A binder at this site on FlbD, a bacterial flagellar protein, faces two kinds of chemistry side by side: a helix that mixes hydrophobic and charged side chains, and a strand that offers both side chains and polar backbone. Here a nanobody (VHH) is varied against that surface. Each variant is made from, and compared with, the best design so far, called the incumbent. All structures and changes in binding described here are predictions, and none comes from a measurement.

The target sequence is: MIKLKRINGTEFLLNPDMIMQVEARPDTVITLSDETKYVVADSVDEVYDKIVQFRADILTRYRKDYKNNIAKE

The starting nanobody is: QVQLVETGGGSVQAGDSLTLSCAASERTFRLLSVGWYRQVPGKEREPVAALLVSLDRTNYADSVEGRFTISRDNAKNTMYLRMSSLKPEDTAVYYCAAIFRDSSGRLYMYWGQGTQVTVSS

Here is the predicted structure of the unmutated complex.
């Protein structure tokens, strides 16, 4: 779950796997796969960062950095 | 519109290797990140591996770390999951997912249809 803020200041948790689309109009609108929409105070870039942070936290908890290119050999 | 197509699934024996592919059909959108997920019937879909494209960083679930490798071919817009030392508990439907950004800055998240991997003991 990622924490988002509605434009009225209230917070809520959202499963980012349900997100289909994120755009500014001019506030950020998140569209879910079931066509539910949330208008949030978070920017499009902040939503993206929260999504990728959530996925990284689940996978590695920031313990390791596996780079396919790190060997460079 | 983007379509993701997974290929490479199948039935193998414990200890075998298998490579999954995930191809994007066509692109004017910028690829930001890709990931592999898996689902066993009756359980929630779980993340397996992720690649953050701009950072060239990979992350793996503890259960597959050291056995699975995510990679991509930039020229073909194709992502791979090489699975080695496969175990019966790796049996699942595997999905790829990707996040794209269009020219207006809008984000899209797409999922593939899934490909079955079955590992027999």
């Amino acid at each position: 779950m990622i924490k988002l803020k509605r434009i009225n200041g209230t917070e809520f948790l959202l499963n980012p796997d349900m997100i289909m689309q994120v755009e500014a109009r001019p506030d950020t609108v998140i569209t879910l796969s079931d066509e539910t929409k949330y208008v949030v105070a978070d920017s499009v870039d902040e939503v993206y960062d929260k999504i990728v942070q959530f996925r990284a936290d689940i996978l590695t908890r920031y313990r390791k950095d596996y780079k396919n290119n790190i060997a460079k050999e | 519109q983007v379509q993701l197509v997974e290929t490479g699934g199948g039935s193998v024996q414990a200890g075998d290797s298998l490579t999954l592919s995930c191809a994007a059909s066509e692109r004017t959108f910028r690829l930001l990140s890709v990931g592999w997920y898996r689902q066993v019937p009756g359980k929630e879909r779980e993340p397996v591996a992720a690649l953050l494209v701009s950072l060239d960083r990979t992350n793996y679930a503890d259960s597959v770390e050291g056995r699975f490798t995510i990679s991509r071919d930039n020229a073909k817009n194709t992502m791979y999951l090489r699975m080695s030392s496969l175990k019966p508990e790796d049996t699942a439907v595997y999905y790829c997912a990707a996040i794209f950004r269009d020219s207006s800055g809008r984000l899209y998240m797409y999922w593939g249809q899934g490909t079955q991997v079955t590992v027999s003991s």

Residues are numbered sequentially along each chain, not by an antibody scheme.

The first variant is S33N+R57H+L107V. Ser33 in CDR1 grazes the target's Tyr48, Val52 and Arg55, and Arg57 in CDR2 has no lasting contact. Leu107 in CDR3 makes a backbone-to-backbone hydrogen bond with the target's Val22 and rests against Val22, Val44 and Tyr48. The variant scores far below the starting design and gives no reliable binding geometry. Valine may be too short to fill the leucine's hydrophobic niche, although the mutations cannot be judged separately.

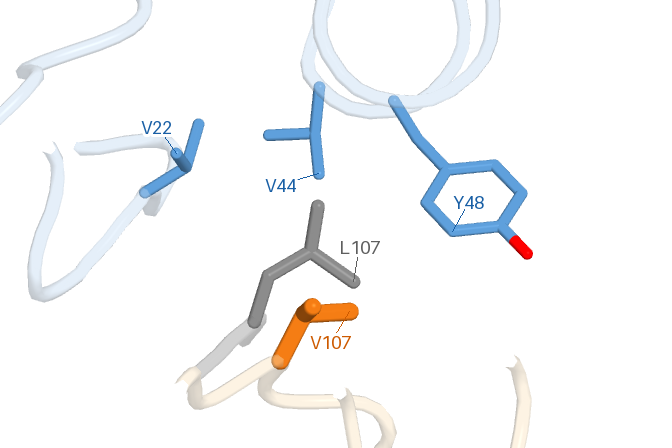
L107V is overlaid on the starting pose, with the old side chain gray, the new one orange, and target Val22, Val44 and Tyr48 blue. Throughout, dashed lines are the polar contacts of just the one model drawn; a bond that most other predictions lack is treated as absent in the text.

N59T changes a CDR2 asparagine that lies against the target's Leu59. It scores above the incumbent and takes its place. Threonine touches the same leucine, so the gain plausibly comes from presenting a methyl group to a hydrophobic neighbor in place of a polar amide.

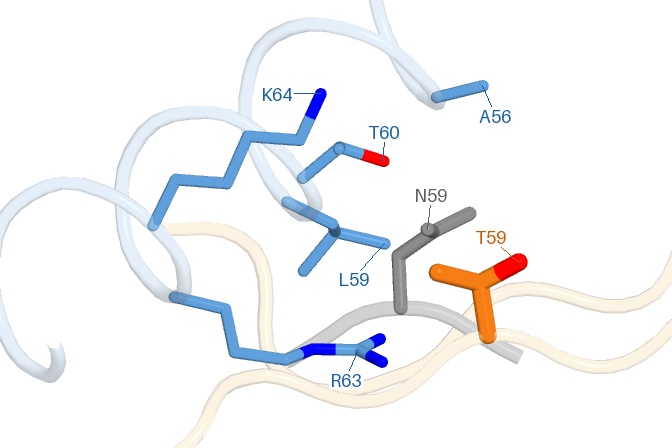
N59T is shown with target Ala56, Leu59, Thr60, Arg63 and Lys64.

In T59F+L107V, the threonine beside target Leu59 becomes aromatic, and the leucine against target Val22, Val44 and Tyr48 is shortened. This pair scores far below the incumbent, and its placement on the target is uncertain. A second large loss involving Val107 casts suspicion on that mutation, but the bulk of Phe59 could also contribute.

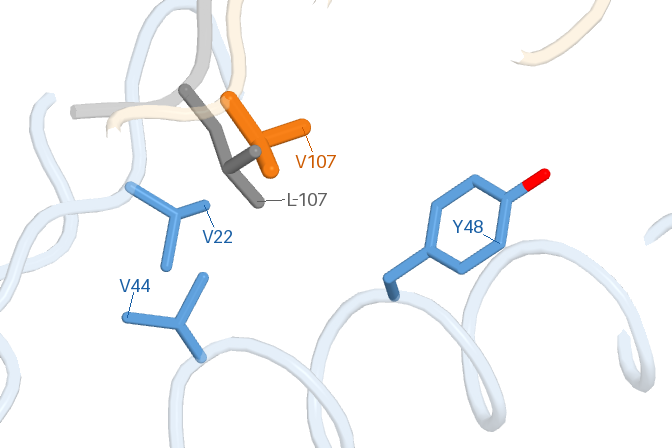
L107V is shown among target Val22, Val44 and Tyr48.

S33D puts a carboxylate where the serine only brushes the target's Tyr48. The result falls far below the incumbent, with no dependable model of the complex. Although target Arg55 is nearby, the position may lack room for a larger side chain, or may shield the charge from water without compensating for it.

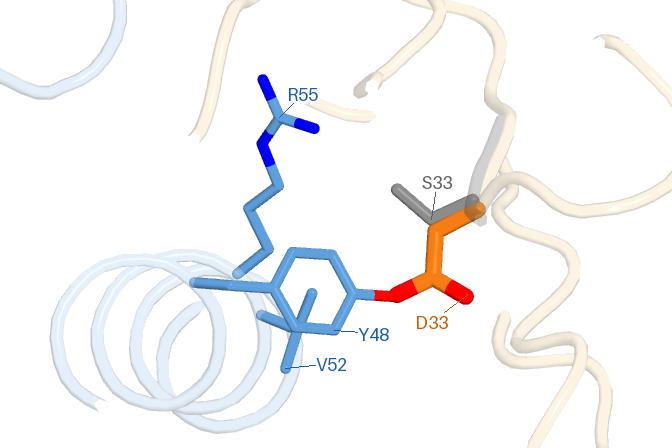
S33D is overlaid on the incumbent's pose near target Tyr48, Val52 and Arg55.

Y108Q replaces a CDR3 tyrosine that leans on the target's Gln21. The variant scores below the incumbent, even though the glutamine keeps that contact and adds a hydrogen bond to the same residue. A hydrogen bond that competes with water may be worth less here than the broad surface of a ring.

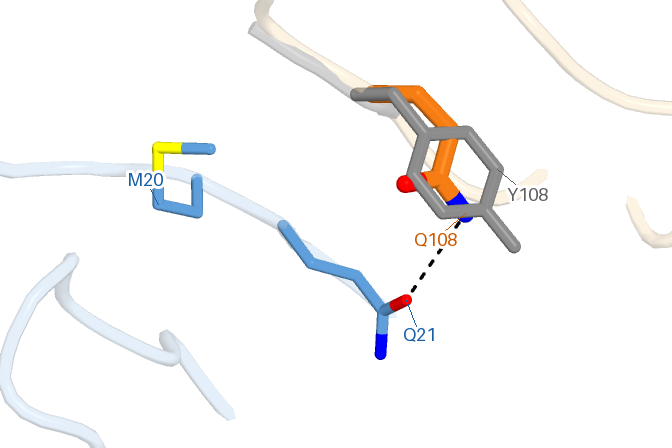
Y108Q appears beside target Met20 and Gln21.

L32I+G105N alters a CDR1 leucine that sits against target Tyr48 and a CDR3 glycine that skims target Val44. It scores far below the incumbent, and no convincing complex emerges. Isoleucine branches closer to the backbone and may fit the ring poorly, or the loop may need glycine's small size and flexibility.

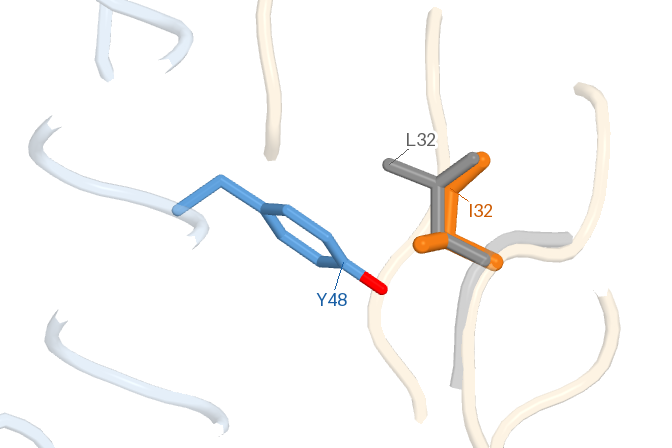
L32I is overlaid on the incumbent's pose next to target Tyr48.

L52I swaps the CDR2 leucine that contacts the target's Val52 for its isomer. The variant scores about level with the incumbent, which is retained. Isoleucine meets the same valine, suggesting that this hydrophobic contact is not particular about branching.

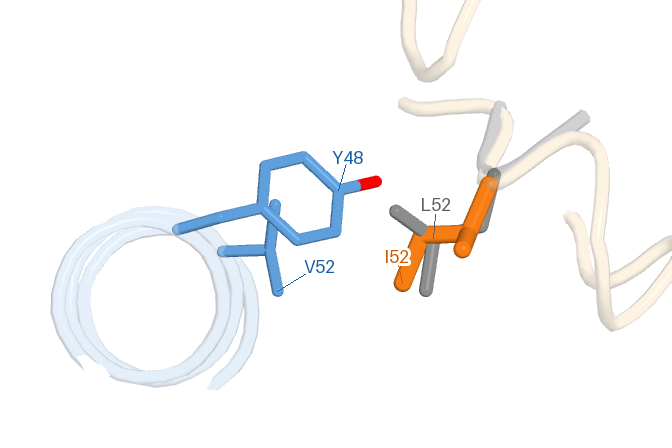
L52I is shown with target Tyr48 and Val52.

R106Q neutralizes a CDR3 arginine that lies along target Gln21 and Glu23 and forms a salt bridge with the latter. This single mutation scores far below the incumbent and leaves the binding mode unresolved. The simplest inference is that the interface depends on a positive charge opposite that glutamate.

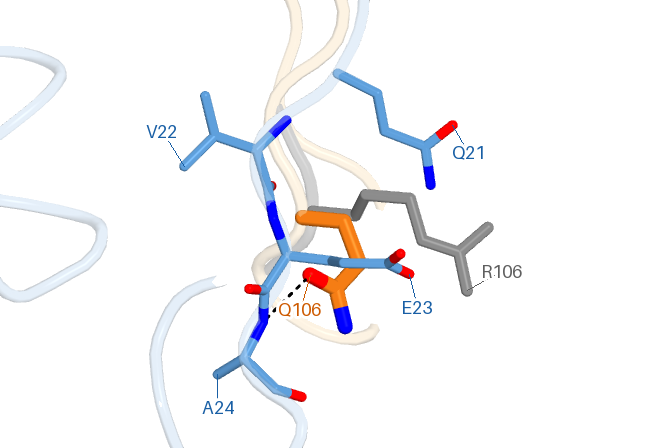
R106Q is shown along target Gln21, Val22, Glu23 and Ala24.

R106K exchanges the same arginine, with its contacts to target Gln21 and Glu23, for another cation. It scores above the incumbent and is carried forward alongside N59T. Lysine preserves the packing and the salt bridge and adds a hydrogen bond to target Gln21. Taken with the glutamine result, this suggests that charge is the main requirement and that lysine's compact ammonium group suits the local geometry better.

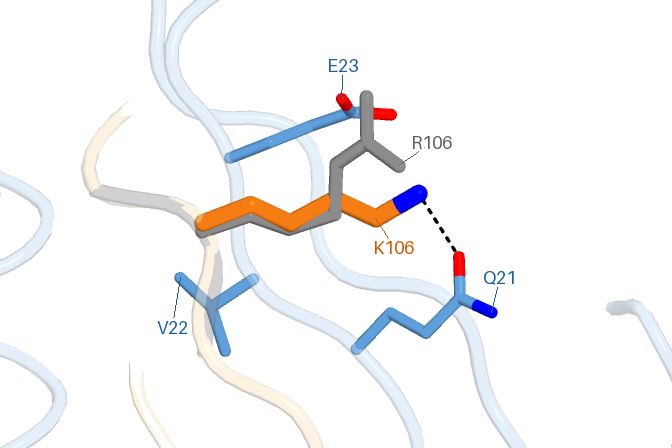
R106K is shown along target Gln21, Val22 and Glu23.

S33L+Y108F enlarges the serine that lightly touches target Tyr48 and Val52, and removes the hydroxyl from the tyrosine on target Gln21. The combination scores far below the incumbent, without a trustworthy bound structure. Crowding at binder position 33 would fit the earlier asparagine and aspartate variants, though a role for the tyrosine hydroxyl is not excluded.

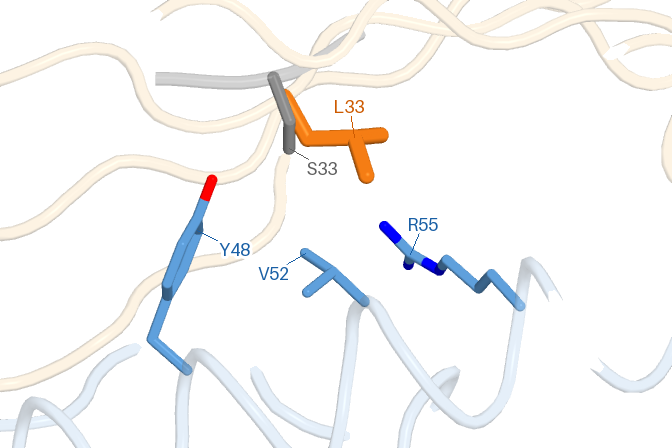
S33L is overlaid on the incumbent's pose near target Tyr48, Val52 and Arg55.

L52Y+G105M adds bulk at the leucine on target Val52 and at the glycine that grazes target Val22 and Val44. Together the mutations score far below the incumbent, and the nanobody cannot be placed with confidence. Both variants that replace Gly105 fare badly, consistent with a tight spot in the loop, but neither changes it alone.

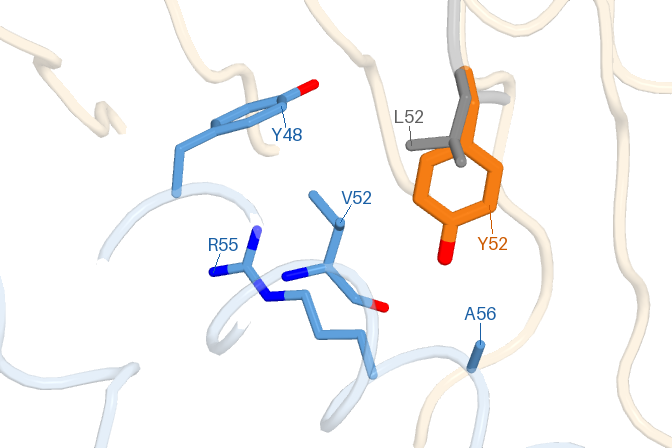
L52Y is overlaid on the incumbent's pose with target Tyr48, Val52, Arg55 and Ala56.

T59S+Y108D trims the threonine against target Leu59 and turns the tyrosine against target Gln21 into a short acid. The variant lands far below the incumbent, with no well-defined interface to inspect. Each mutation removes nonpolar surface, so lost packing is a reasonable explanation, in line with N59T and Y108Q.

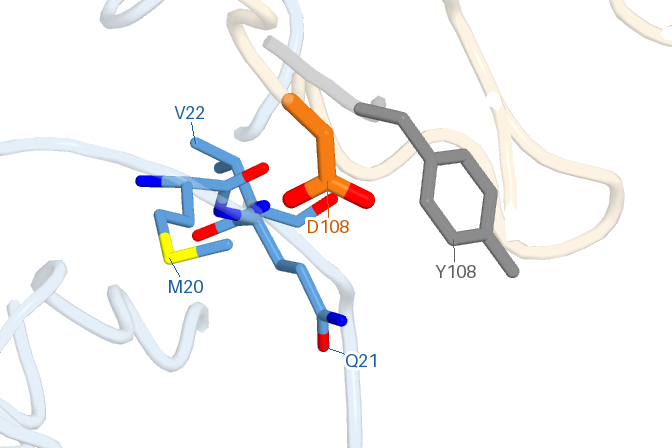
Y108D is overlaid on the incumbent's pose beside target Met20, Gln21 and Val22.

T59I+M109I changes the threonine on target Leu59 and a CDR3 methionine that contacts target Ile19 and Met20 and hydrogen bonds, backbone to backbone, with Met20. The pair scores above the incumbent, and both mutations are kept. Ile59 reaches the target's Ala56 as well as Leu59, while Ile109 retains the methionine's contacts. In the binder's framework, Tyr37 gains packing against target Arg55, and Asp62 against target Tyr62. Fuller coverage of the helix may explain the gain, but neither mutation can be credited alone.

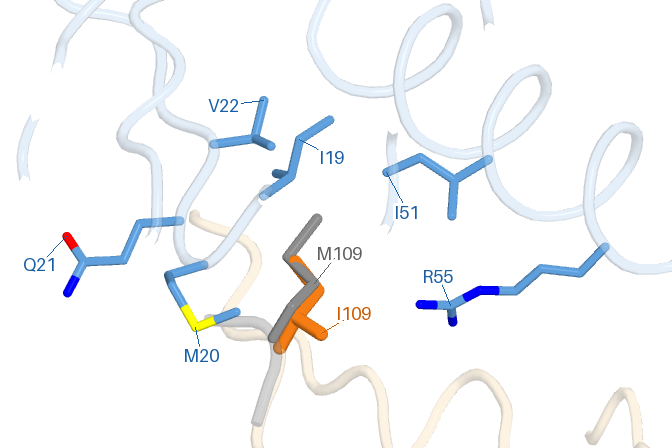
M109I is shown with target residues including Ile19, Met20, Ile51 and Arg55.

In D56G+L107A+I109T, the CDR2 aspartate has no persistent target contact. Leu107 nestles among target Val22, Val44 and Tyr48, Ile109 touches target Ile19 and Met20, and both pair with the target strand through their backbones. The variant scores far below the incumbent and yields no credible complex. Alanine and threonine can still make backbone hydrogen bonds, so lost hydrophobic bulk is the likelier cause, with the glycine's effect unknown.

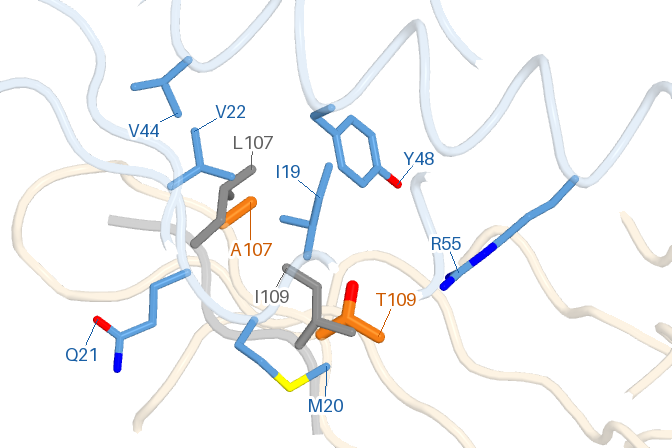
L107A and I109T are overlaid on the incumbent's pose near target Ile19, Met20, Val22, Val44 and Tyr48.

L52F+T58M+I109L alters the leucine on target Val52, a CDR2 threonine with no stable target contact, and the isoleucine on target Ile19 and Met20. Scoring above the incumbent, it takes over with all three mutations. Phe52 extends to target Ala56, Leu109 keeps its backbone hydrogen bond and also reaches target Ile51, and Met58 still makes no stable contact. The binder's Tyr37 loses its hydrogen bond and packing with target Arg55. The added hydrophobic contacts appear to outweigh that loss.

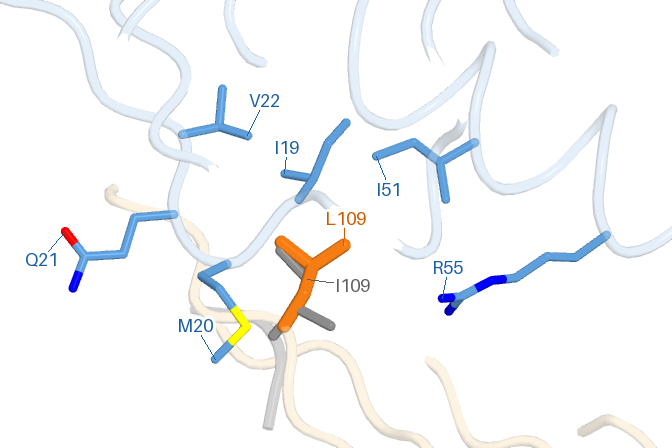
I109L is shown with target residues including Ile19, Met20, Ile51 and Arg55.

F52I replaces the ring that spans target Val52 and Ala56 with a smaller, branched side chain. The variant scores about even with the incumbent, so Phe52 stays. Isoleucine contacts only the valine, which implies that reaching the alanine from here adds little. The preceding gain may therefore owe more to I109L, although that mutation is never separated from T58M.

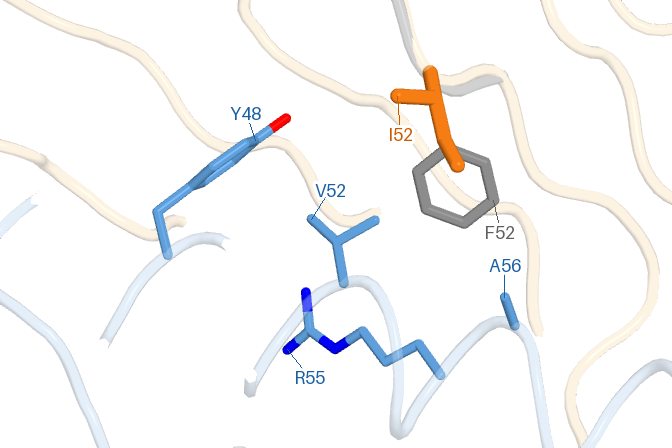
F52I is shown with target Tyr48, Val52, Arg55 and Ala56.

The best design overall carries L52F+T58M+N59I+R106K+M109L relative to the start. It scores far above the starting nanobody, and its interface is predicted with confidence.

Its sequence is: QVQLVETGGGSVQAGDSLTLSCAASERTFRLLSVGWYRQVPGKEREPVAALFVSLDRMIYADSVEGRFTISRDNAKNTMYLRMSSLKPEDTAVYYCAAIFRDSSGKLYLYWGQGTQVTVSS

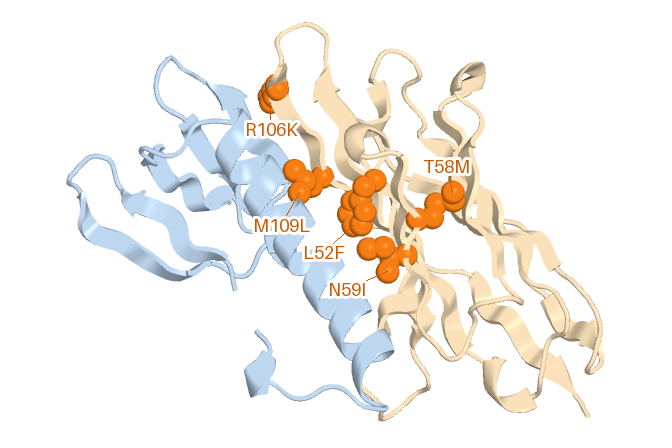
The final complex is shown with the target pale blue, the binder pale orange, and side chains that differ from the start as orange spheres.

The predictions favor a binder whose CDR3 pairs with the target strand, through backbone hydrogen bonds from positions 107 and 109 to target Val22 and Met20. Leucine suits both positions, reaching target Val44 and Tyr48 from 107 and target Ile19 and Ile51 from 109. Binder position 106 calls for a positive charge opposite target Glu23, preferably lysine, and position 108 does better with tyrosine than with glutamine against target Gln21.

Along the helix, the predictions favor nonpolar surface at binder position 59, such as isoleucine against target Ala56 and Leu59, while position 52 accepts leucine, isoleucine or phenylalanine. The best design also keeps Leu32 and Ile99 on target Tyr48, Pro47 on target Ile58 and Leu59, and salt bridges from Arg101 to target Asp45 and from Asp62 and Glu65 to target Arg63, although none of these is tested alone.

For predicted binding, the clearest things to avoid are neutralizing binder position 106 and placing an acid at 33. On the weaker evidence of combined mutations, it is also prudent to keep 33 small, retain Gly105, and avoid shortening Leu107.